Substitutions in a minibinder against Bacillus subtilis YkuD

The target is the putative L,D-transpeptidase YkuD from Bacillus subtilis.

Target sequence: MLTYQVKQGDTLNSIAADFRISTAALLQANPSLQAGLTAGQSIVIPGLPDPYTIPYHIAVSIGAKTLTLSLNNRVMKTYPIAVGKILTQTPTGEFYIINRQRNPGGPFGAYWLSLSKQHYGIHGTNNPASIGKAVSKGCIRMHNKDVIELASIVPNGTRVTINR

Starting binder sequence: MDYLEELVDLLNIEDDKEFIKEAKKLMKKALKEALKEGASDDEIKDFFEDFEEVFYVKAIESNLPKASDVYSDMKKEIDKLLQ

The two are predicted to dock like this:
């Protein structure tokens, strides 16, 4: 199962929100959390595989506006994306794909892949002209064909690194 | 127009009925301000896109059913302000 290292400033509620699970489910998987939450502590996230068993890695470059898929540390594909404006929207750091929804429709197009950051995901689009640009929202936007292909390759638990 | 901060804050509203109520209130207020300030057609388009995206995020993260229908019904009511 996925293990998450608690960061400074995390709460039980913020971790549960980021992973889209209930605080009850998190406590049930981690009985020791009844005694409190400590930065540096490793906790189990139920319902997700160990990311180190997954040979895929996704690297997002906000500046280059690209999403790169690697298999066993070798680049397979690089996709053009739209990202949120640098100062305000797309989060940087280390994340995981935690769930998904096919055909969410509207601005999210053909696929949504939730990131382990509340409110954020990788998704398709109904505005393909925006691809390759910075837009007002912080989600990672892809052409519909690209996000469908990405979703068909990578499982939930896949690591996502977002850099400037 | 600084509606983006208030728009992001709406995502913190857990109750779907309260979310819809507050979203409609903000959308009306912010649209009226934008029109008073002489917002361009592109700015109005971006305004509606920003609100639509928030509804779809809310739908994915909660039990807000058929975000397209809820947003469409709300936008239809708000569009009366453009007439």
């Amino acid at each position: 199962m996925l293990t998450y290292q608690v960061k400074q400033g995390d709460t039980l509620n913020s971790i549960a929100a980021d992973f889209r699970i209930s605080t009850a489910a998190l406590l049930q998987a981690n009985p020791s959390l009844q005694a409190g939450l400590t930065a540096g502590q490793s906790i189990v996230i139920p319902g997700l595989p160990d990311p180190y068993t997954i040979p895929y890695h996704i690297a997002v470059s906000i500046g280059a506006k690209t999403l790169t898929l690697s298999l066993n540390n070798r680049v397979m594909k690089t996709y053009p994306i739209a990202v949120g404006k640098i100062l305000t929207q797309t989060p940087t750091g280390e994340f995981y794909i935690i769930n998904r929804q096919r055909n969410p429709g509207g601005p999210f197009g053909a696929y949504w892949l939730s990131l382990s950051k509340q409110h954020y995901g990788i998704h398709g689009t109904n505005n393909p002209a925006s691809i390759g640009k910075a837009v007002s929202k912080g989600c990672i936007r892809m052409h519909n064909k690209d996000v469908i292909e990405l979703a068909s390759i990578v499982p939930n638990g896949t690591r996502v690194t977002i850099n400037r | 127009m600084d509606y983006l901060e208030e728009l992001v804050d709406l995502l913190n509203i857990e109750d779907d009925k309260e979310f819809i109520k507050e979203a409609k209130k903000l959308m009306k207020k912010a649209l009226k301000e934008a029109l008073k300030e002489g917002a361009s057609d592109d700015e109005i388009k971006d305004f509606f896109e920003d609100f639509e995206e928030v509804f779809y995020v809310k739908a994915i993260e909660s039990n807000l059913p058929k975000a397209s229908d809820v947003y469409s019904d709300m936008k239809k009511e708000i569009d009366k302000l453009l007439q």

All structures and binding effects described here are computed predictions, and none has been measured.

The first design makes the substitution E52M in helix 3 of the binder, where the glutamate rests against the target's P107. It ranks about level with the starting sequence, which remains the incumbent, the best design so far and the basis for the next. Methionine keeps the P107 contact, which suggests that this proline needs no charged partner.

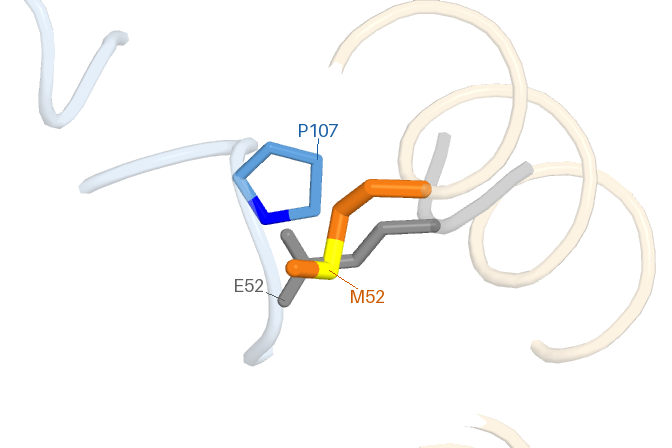
E52M beside the target's P107, with the old side chain in gray, the new one in orange and the target in blue. In every panel, a dashed line is a polar contact in that particular model; the text counts only contacts that most of the models share.

E61S replaces a helix 3 glutamate that forms a salt bridge with the target's R20 and lies against its H119, hydrogen bonding to the histidine's backbone and side chain. Predicted affinity decreases. Serine retains a hydrogen bond to H119, but is probably too short to reach the backbone and offers R20 no countercharge.

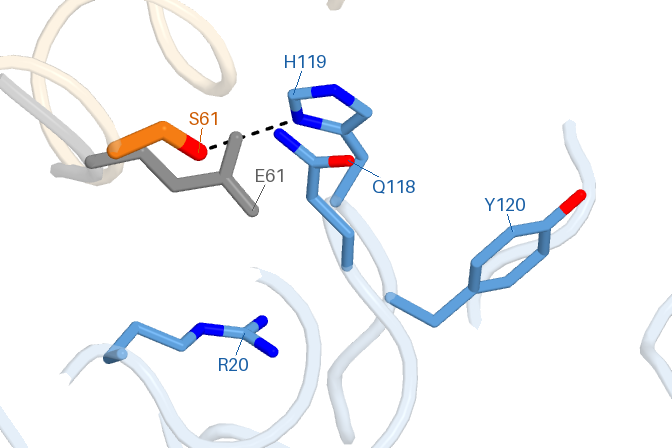
E61S with the target's R20, Q118, H119 and Y120.

The next design combines V57E, A59G and E61K. V57 touches the target's F108 and H119, A59 has no steady contact, and E61 engages the target's R20 and H119. Predicted binding is far weaker, and the binder cannot be placed reliably. A charge beside phenylalanine, a glycine within a helix and a lysine facing arginine could each contribute.

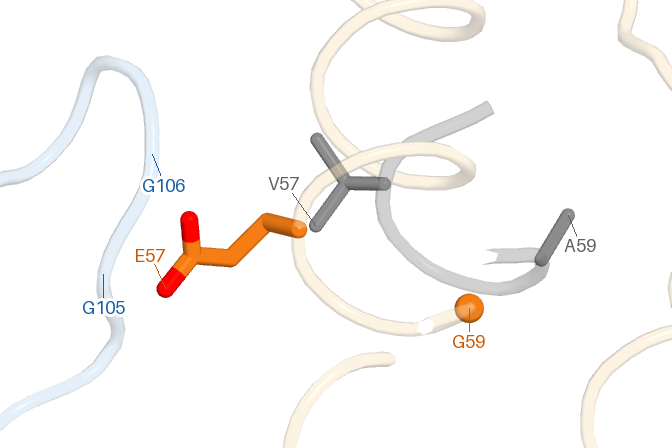
V57E and A59G near the target's G105 and G106, with the old binder laid onto the new pose.

I60Y enlarges a helix 3 side chain that sits on the target's F108 and W112. The ranking hardly moves. Tyrosine keeps W112 and exchanges F108 for the target's Q101, so the gain and loss may roughly cancel.

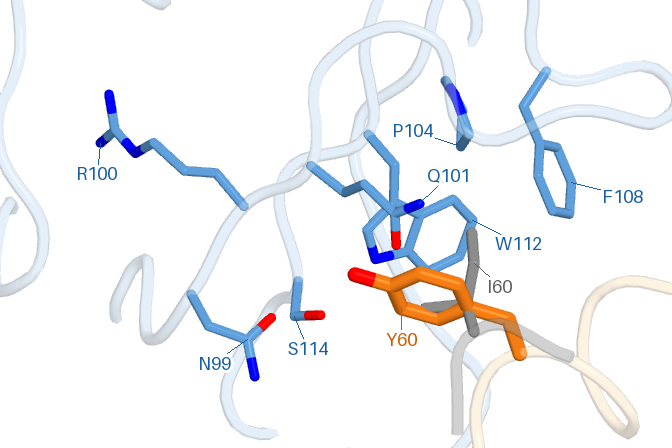
I60Y among target residues including Q101, P104, F108 and W112.

E61K on its own reverses the charge facing the target's R20 and H119. The design ranks far lower, and no dependable binding geometry emerges. Repulsion from R20 is the likely cause. This substitution would suffice to explain the earlier result with V57E and A59G, although it does not show that those are harmless.

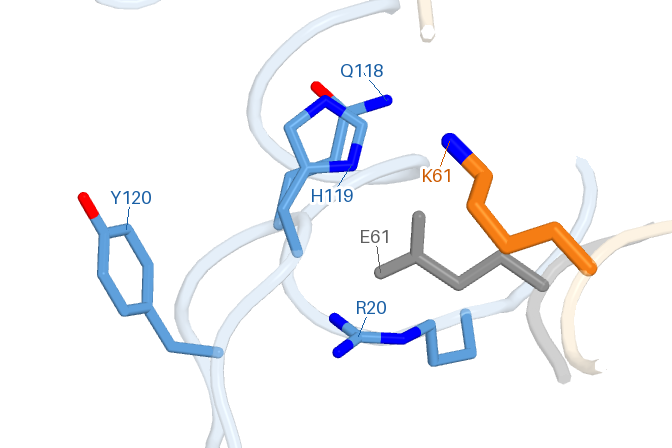
E61K with the target's R20, Q118, H119 and Y120.

In helix 1, L11Q replaces a leucine that leans on the target's H119. Predicted affinity is essentially unchanged. Glutamine lies against the same histidine, so this contact apparently accepts a polar side chain of similar size.

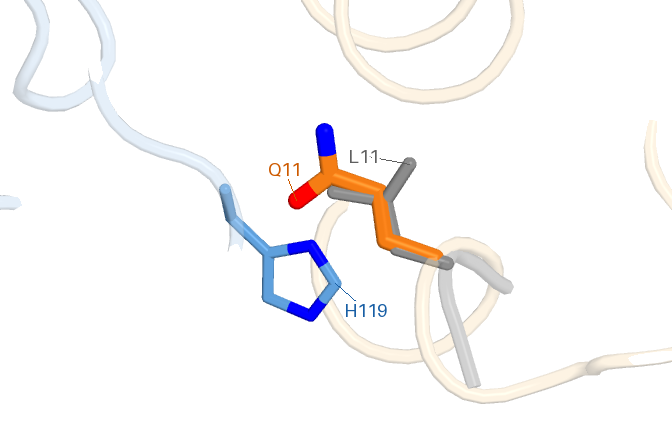
L11Q beside the target's H119.

V57I adds a carbon to the helix 3 valine that touches the target's F108 and H119. Predicted binding is slightly stronger, and this design becomes the incumbent. Isoleucine keeps the same partners and probably fills the space between their rings a little more completely.

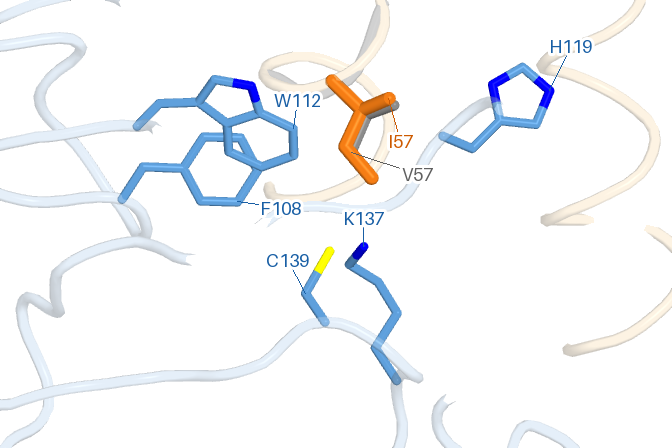
V57I with the target's F108, W112, H119, K137 and C139.

On this background, K17A, E53D and E61S are made together. The binder's K17 has no steady contact, E53 touches the target's F108 and K137 and pairs with its R141, and E61 holds the target's R20 and H119. The design ranks lower. D53 preserves the salt bridge but now rests on the target's P107, the new alanine stays out of contact, and S61 only grazes H119. Since E61S alone lowers predicted affinity, it may account for the decline.

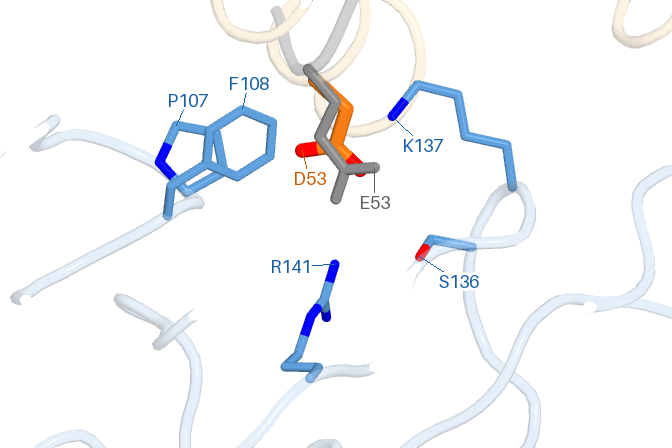
E53D with the target's P107, F108, S136, K137 and R141.

Another design carries N12F, E53S and E61Y. In the incumbent, N12 hydrogen bonds to the target's H119, while E53 and E61 pair with its R141 and R20, respectively. Predicted affinity decreases sharply. The binder's placement is too uncertain to assign new contacts, but removing the acidic partners of both arginines is a plausible cause.

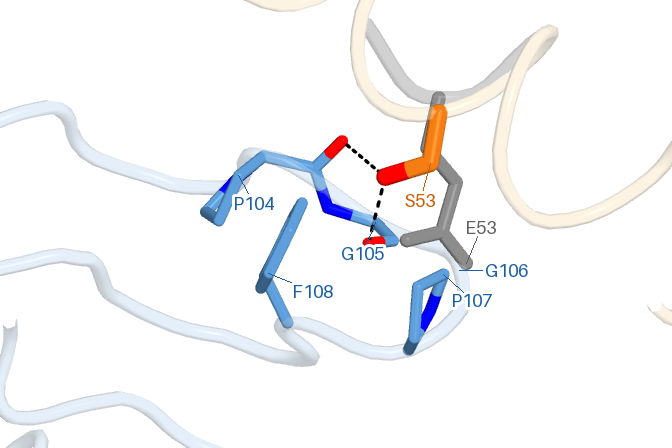
E53S near the target's P104 to F108, with the old binder laid onto the new pose.

A30V, E61D and K66N shorten the acid facing the target's R20 and H119 and alter two positions that lack steady contacts, in helix 2 and a loop. Predicted binding is about as strong as before. D61 keeps the salt bridge and the hydrogen bonds, suggesting that the carboxylate matters more than its exact reach. Elsewhere, the binder's E53 loses its salt bridge to the target's R141, while E49 gains one to the target's K137.

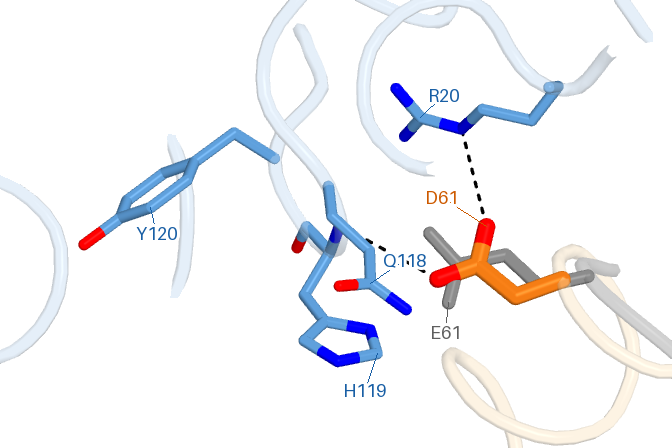
E61D with the target's R20, Q118, H119 and Y120.

I60V trims an isoleucine that, in the incumbent, touches the target's Q101, F108 and W112. There is no appreciable change in rank. Valine gives up Q101 but still reaches the aromatic rings, which appears to be enough.

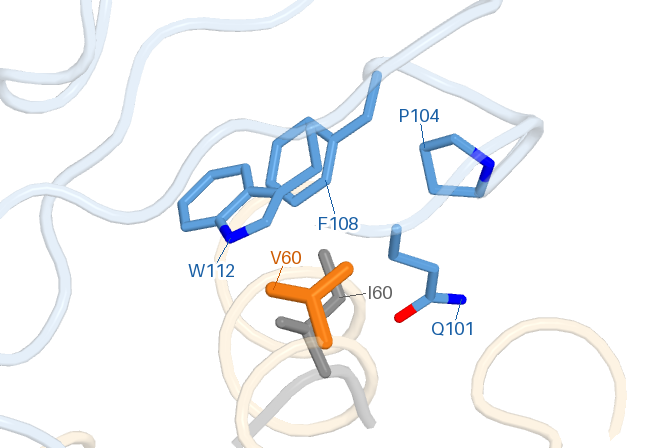
I60V with the target's Q101, P104, F108 and W112.

I60V then appears alongside E53V and S68D. I60 has the contacts just described, E53 meets the target's F108, K137 and R141, and S68 in helix 4 has no steady partner. Predicted affinity increases, and all three substitutions pass into the new incumbent. The binder shifts on the target: V53 lies against P107 and K137 without a salt bridge, V60 keeps F108 and W112, and D68 brushes G105 and G106. The binder's V8 also reaches the target's L87. As I60V alone is neutral, the gain probably involves E53V, S68D or the combination.

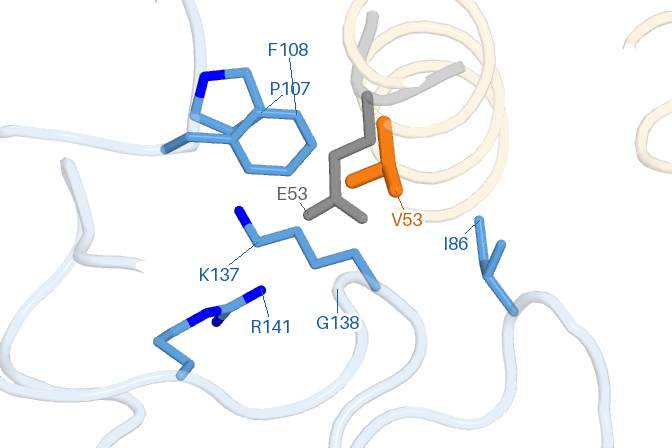
E53V with the target's I86, P107, F108, K137, G138 and R141.

V53E, I57A and E61Y all fall along one face of helix 3. On the target, V53 touches P107 and K137, I57 touches F108 and H119, and E61 engages R20 and H119. This design ranks below the incumbent. E53 regains the target's R141, but A57 scarcely reaches its neighbors. Y61 lies across the target's R20, Q118 and H119 and hydrogen bonds to the backbone of its A17. The missing charge at 61 and reduced bulk at 57 probably outweigh these new contacts.

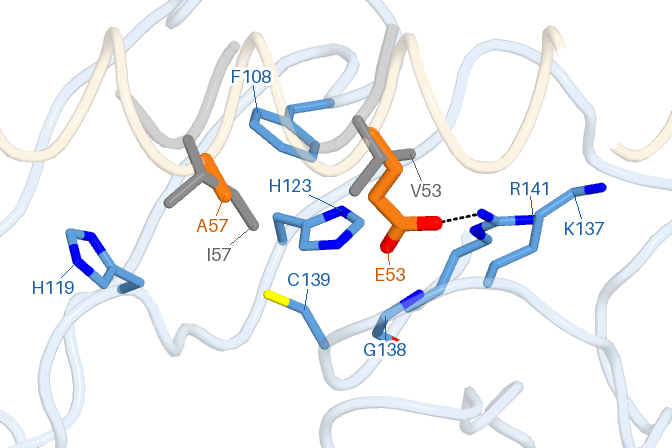
V53E and I57A among target residues including F108, H119, K137 and R141.

D16N removes a charge from helix 2, at a position with no steady target contact. Predicted affinity stays much the same. The asparagine is likewise away from the interface, and small contact rearrangements elsewhere have no evident net effect.

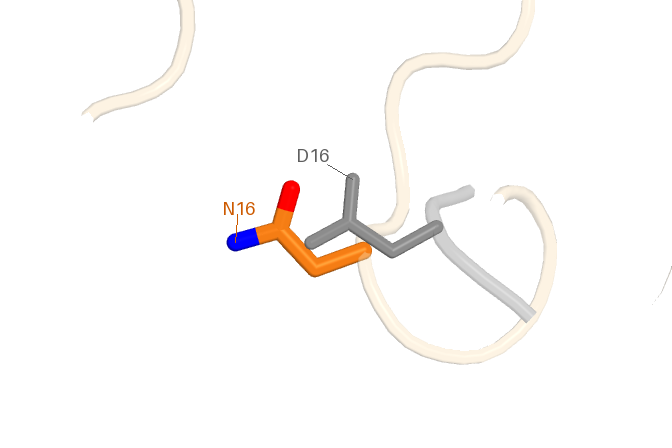
D16N, with no target residue close enough to be drawn.

The next design introduces V8N, V53E and V60I. V8 rests on the target's L87, V53 on its P107 and K137, and V60 on its F108 and W112. Predicted binding is stronger, making this the incumbent. N8 hydrogen bonds to K137, E53 bonds to that lysine's backbone and pairs with the target's R141, and I60 extends to the target's P104. The binder's D50 also gains a salt bridge to the target's K85. The richer polar network may explain the improvement, though no single substitution can be credited. Positions 53 and 60 now hold their starting residues again, while I57 and D68 are retained.

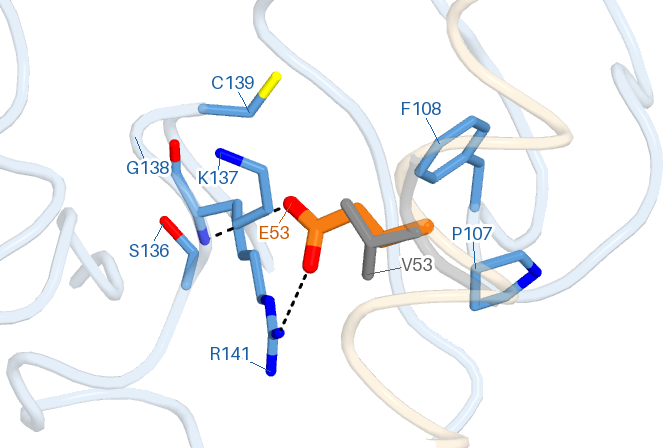
V53E among target residues including P107, F108, K137 and R141.

D50E, E61Q and D68Q alter three acidic residues. D50 engages the target's K85 and K137, E61 its R20 and H119, and D68 lightly touches its G105 and G106. A large decrease in predicted affinity follows. Q61 preserves the hydrogen bonds to H119 but loses R20, E50 leaves the lysines for the target's S136, and Q68 remains marginal. The lost salt bridges are the likeliest explanation, and a new one between the binder's E49 and the target's R141 evidently does not compensate.

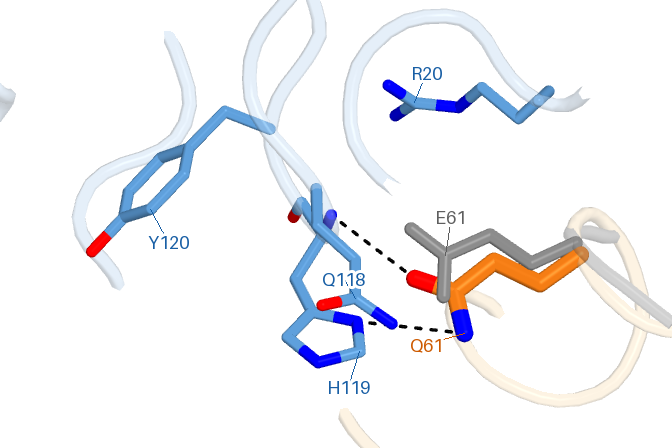
E61Q with the target's R20, Q118, H119 and Y120.

N8W, L11N and V54S replace an asparagine that hydrogen bonds to the target's K137, a leucine on its H119 and a valine against K137. The design ranks lower. W8 settles on the target's H119 and Y120, N11 keeps H119, and both N11 and S54 hydrogen bond to K137. However, binder positions 50, 53 and 54 no longer pack against that lysine, suggesting that hydrogen bonds are a poor replacement for covering its hydrocarbon stem.

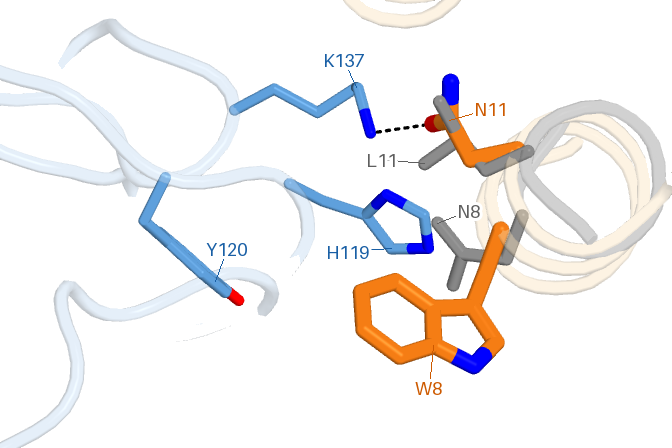
L11N and N8W with the target's H119, Y120 and K137.

L4Y, I57T and D68Q are made together. L4 touches the target's L87 and T88, I57 sits among its F108, W112 and H119, and D68 skims its G105 and G106. Predicted binding is weaker. Y4 keeps its neighbors and adds a hydrogen bond to the L87 backbone, but T57 retains only H119, and Q68 has no steady contact. The binder's N8 and D50 also lose their hold on the target's lysines. A smaller, polar residue at 57 probably suits the aromatic patch poorly, although its effect is not isolated.

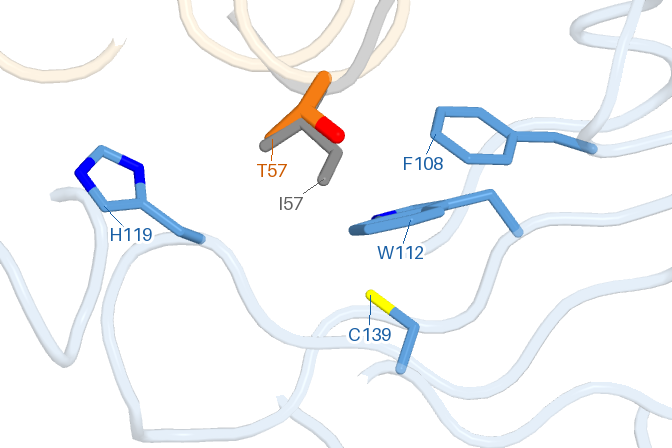
I57T with the target's F108, W112, H119 and C139.

The best design overall is the incumbent produced by V8N, V53E and V60I, which differs from the start by V8N, V57I and S68D. It ranks far higher than the starting binder, and its interface is predicted with moderate confidence.

Final binder sequence: MDYLEELNDLLNIEDDKEFIKEAKKLMKKALKEALKEGASDDEIKDFFEDFEEVFYIKAIESNLPKADDVYSDMKKEIDKLLQ

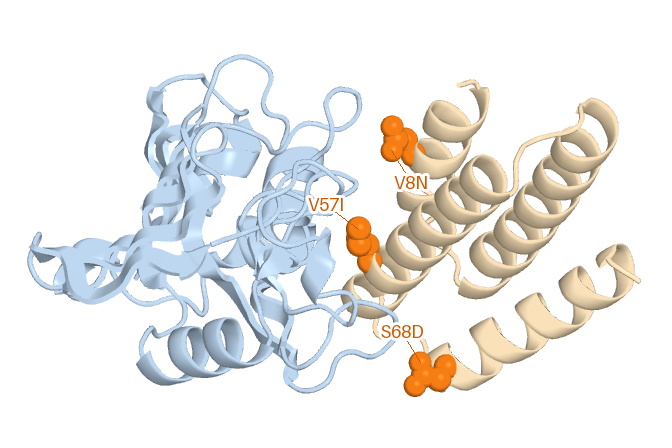
The final complex, with the target in pale blue, the binder in pale orange and the side chains that differ from the start as orange spheres.

The predictions favor a binder whose helix 3 presents a hydrophobic patch flanked by acids. The clearest preference is for a carboxylate at position 61, facing the target's R20 and H119. Glutamate serves, as does aspartate in the one combination tried, whereas every design with a neutral or positive residue there ranks lower. Position 57 favors a hydrophobic side chain against the target's F108, W112 and H119, with isoleucine slightly ahead of valine, while alanine, threonine and glutamate occur only in lower-ranking combinations. Position 60 accepts isoleucine, valine or tyrosine against W112. Y56 covers the target's loop from G105 to F108, but is never varied.

On the target's basic patch, the best design sets D50 against K85, E53 against R141, and N8 and V54 against K137. These preferences are less certain because they come from combined substitutions, and the salt bridge from position 53 can be lost without a fall in rank. D68 accompanies an improvement that its faint contacts do not explain. Positions 11 and 52 tolerate the single substitutions tried, and L4 adds packing on the target's L87 and T88. The predictions chiefly argue against removing or reversing the charge at 61 and, more tentatively, against small or polar residues at 57 and the loss of packing around the target's K137.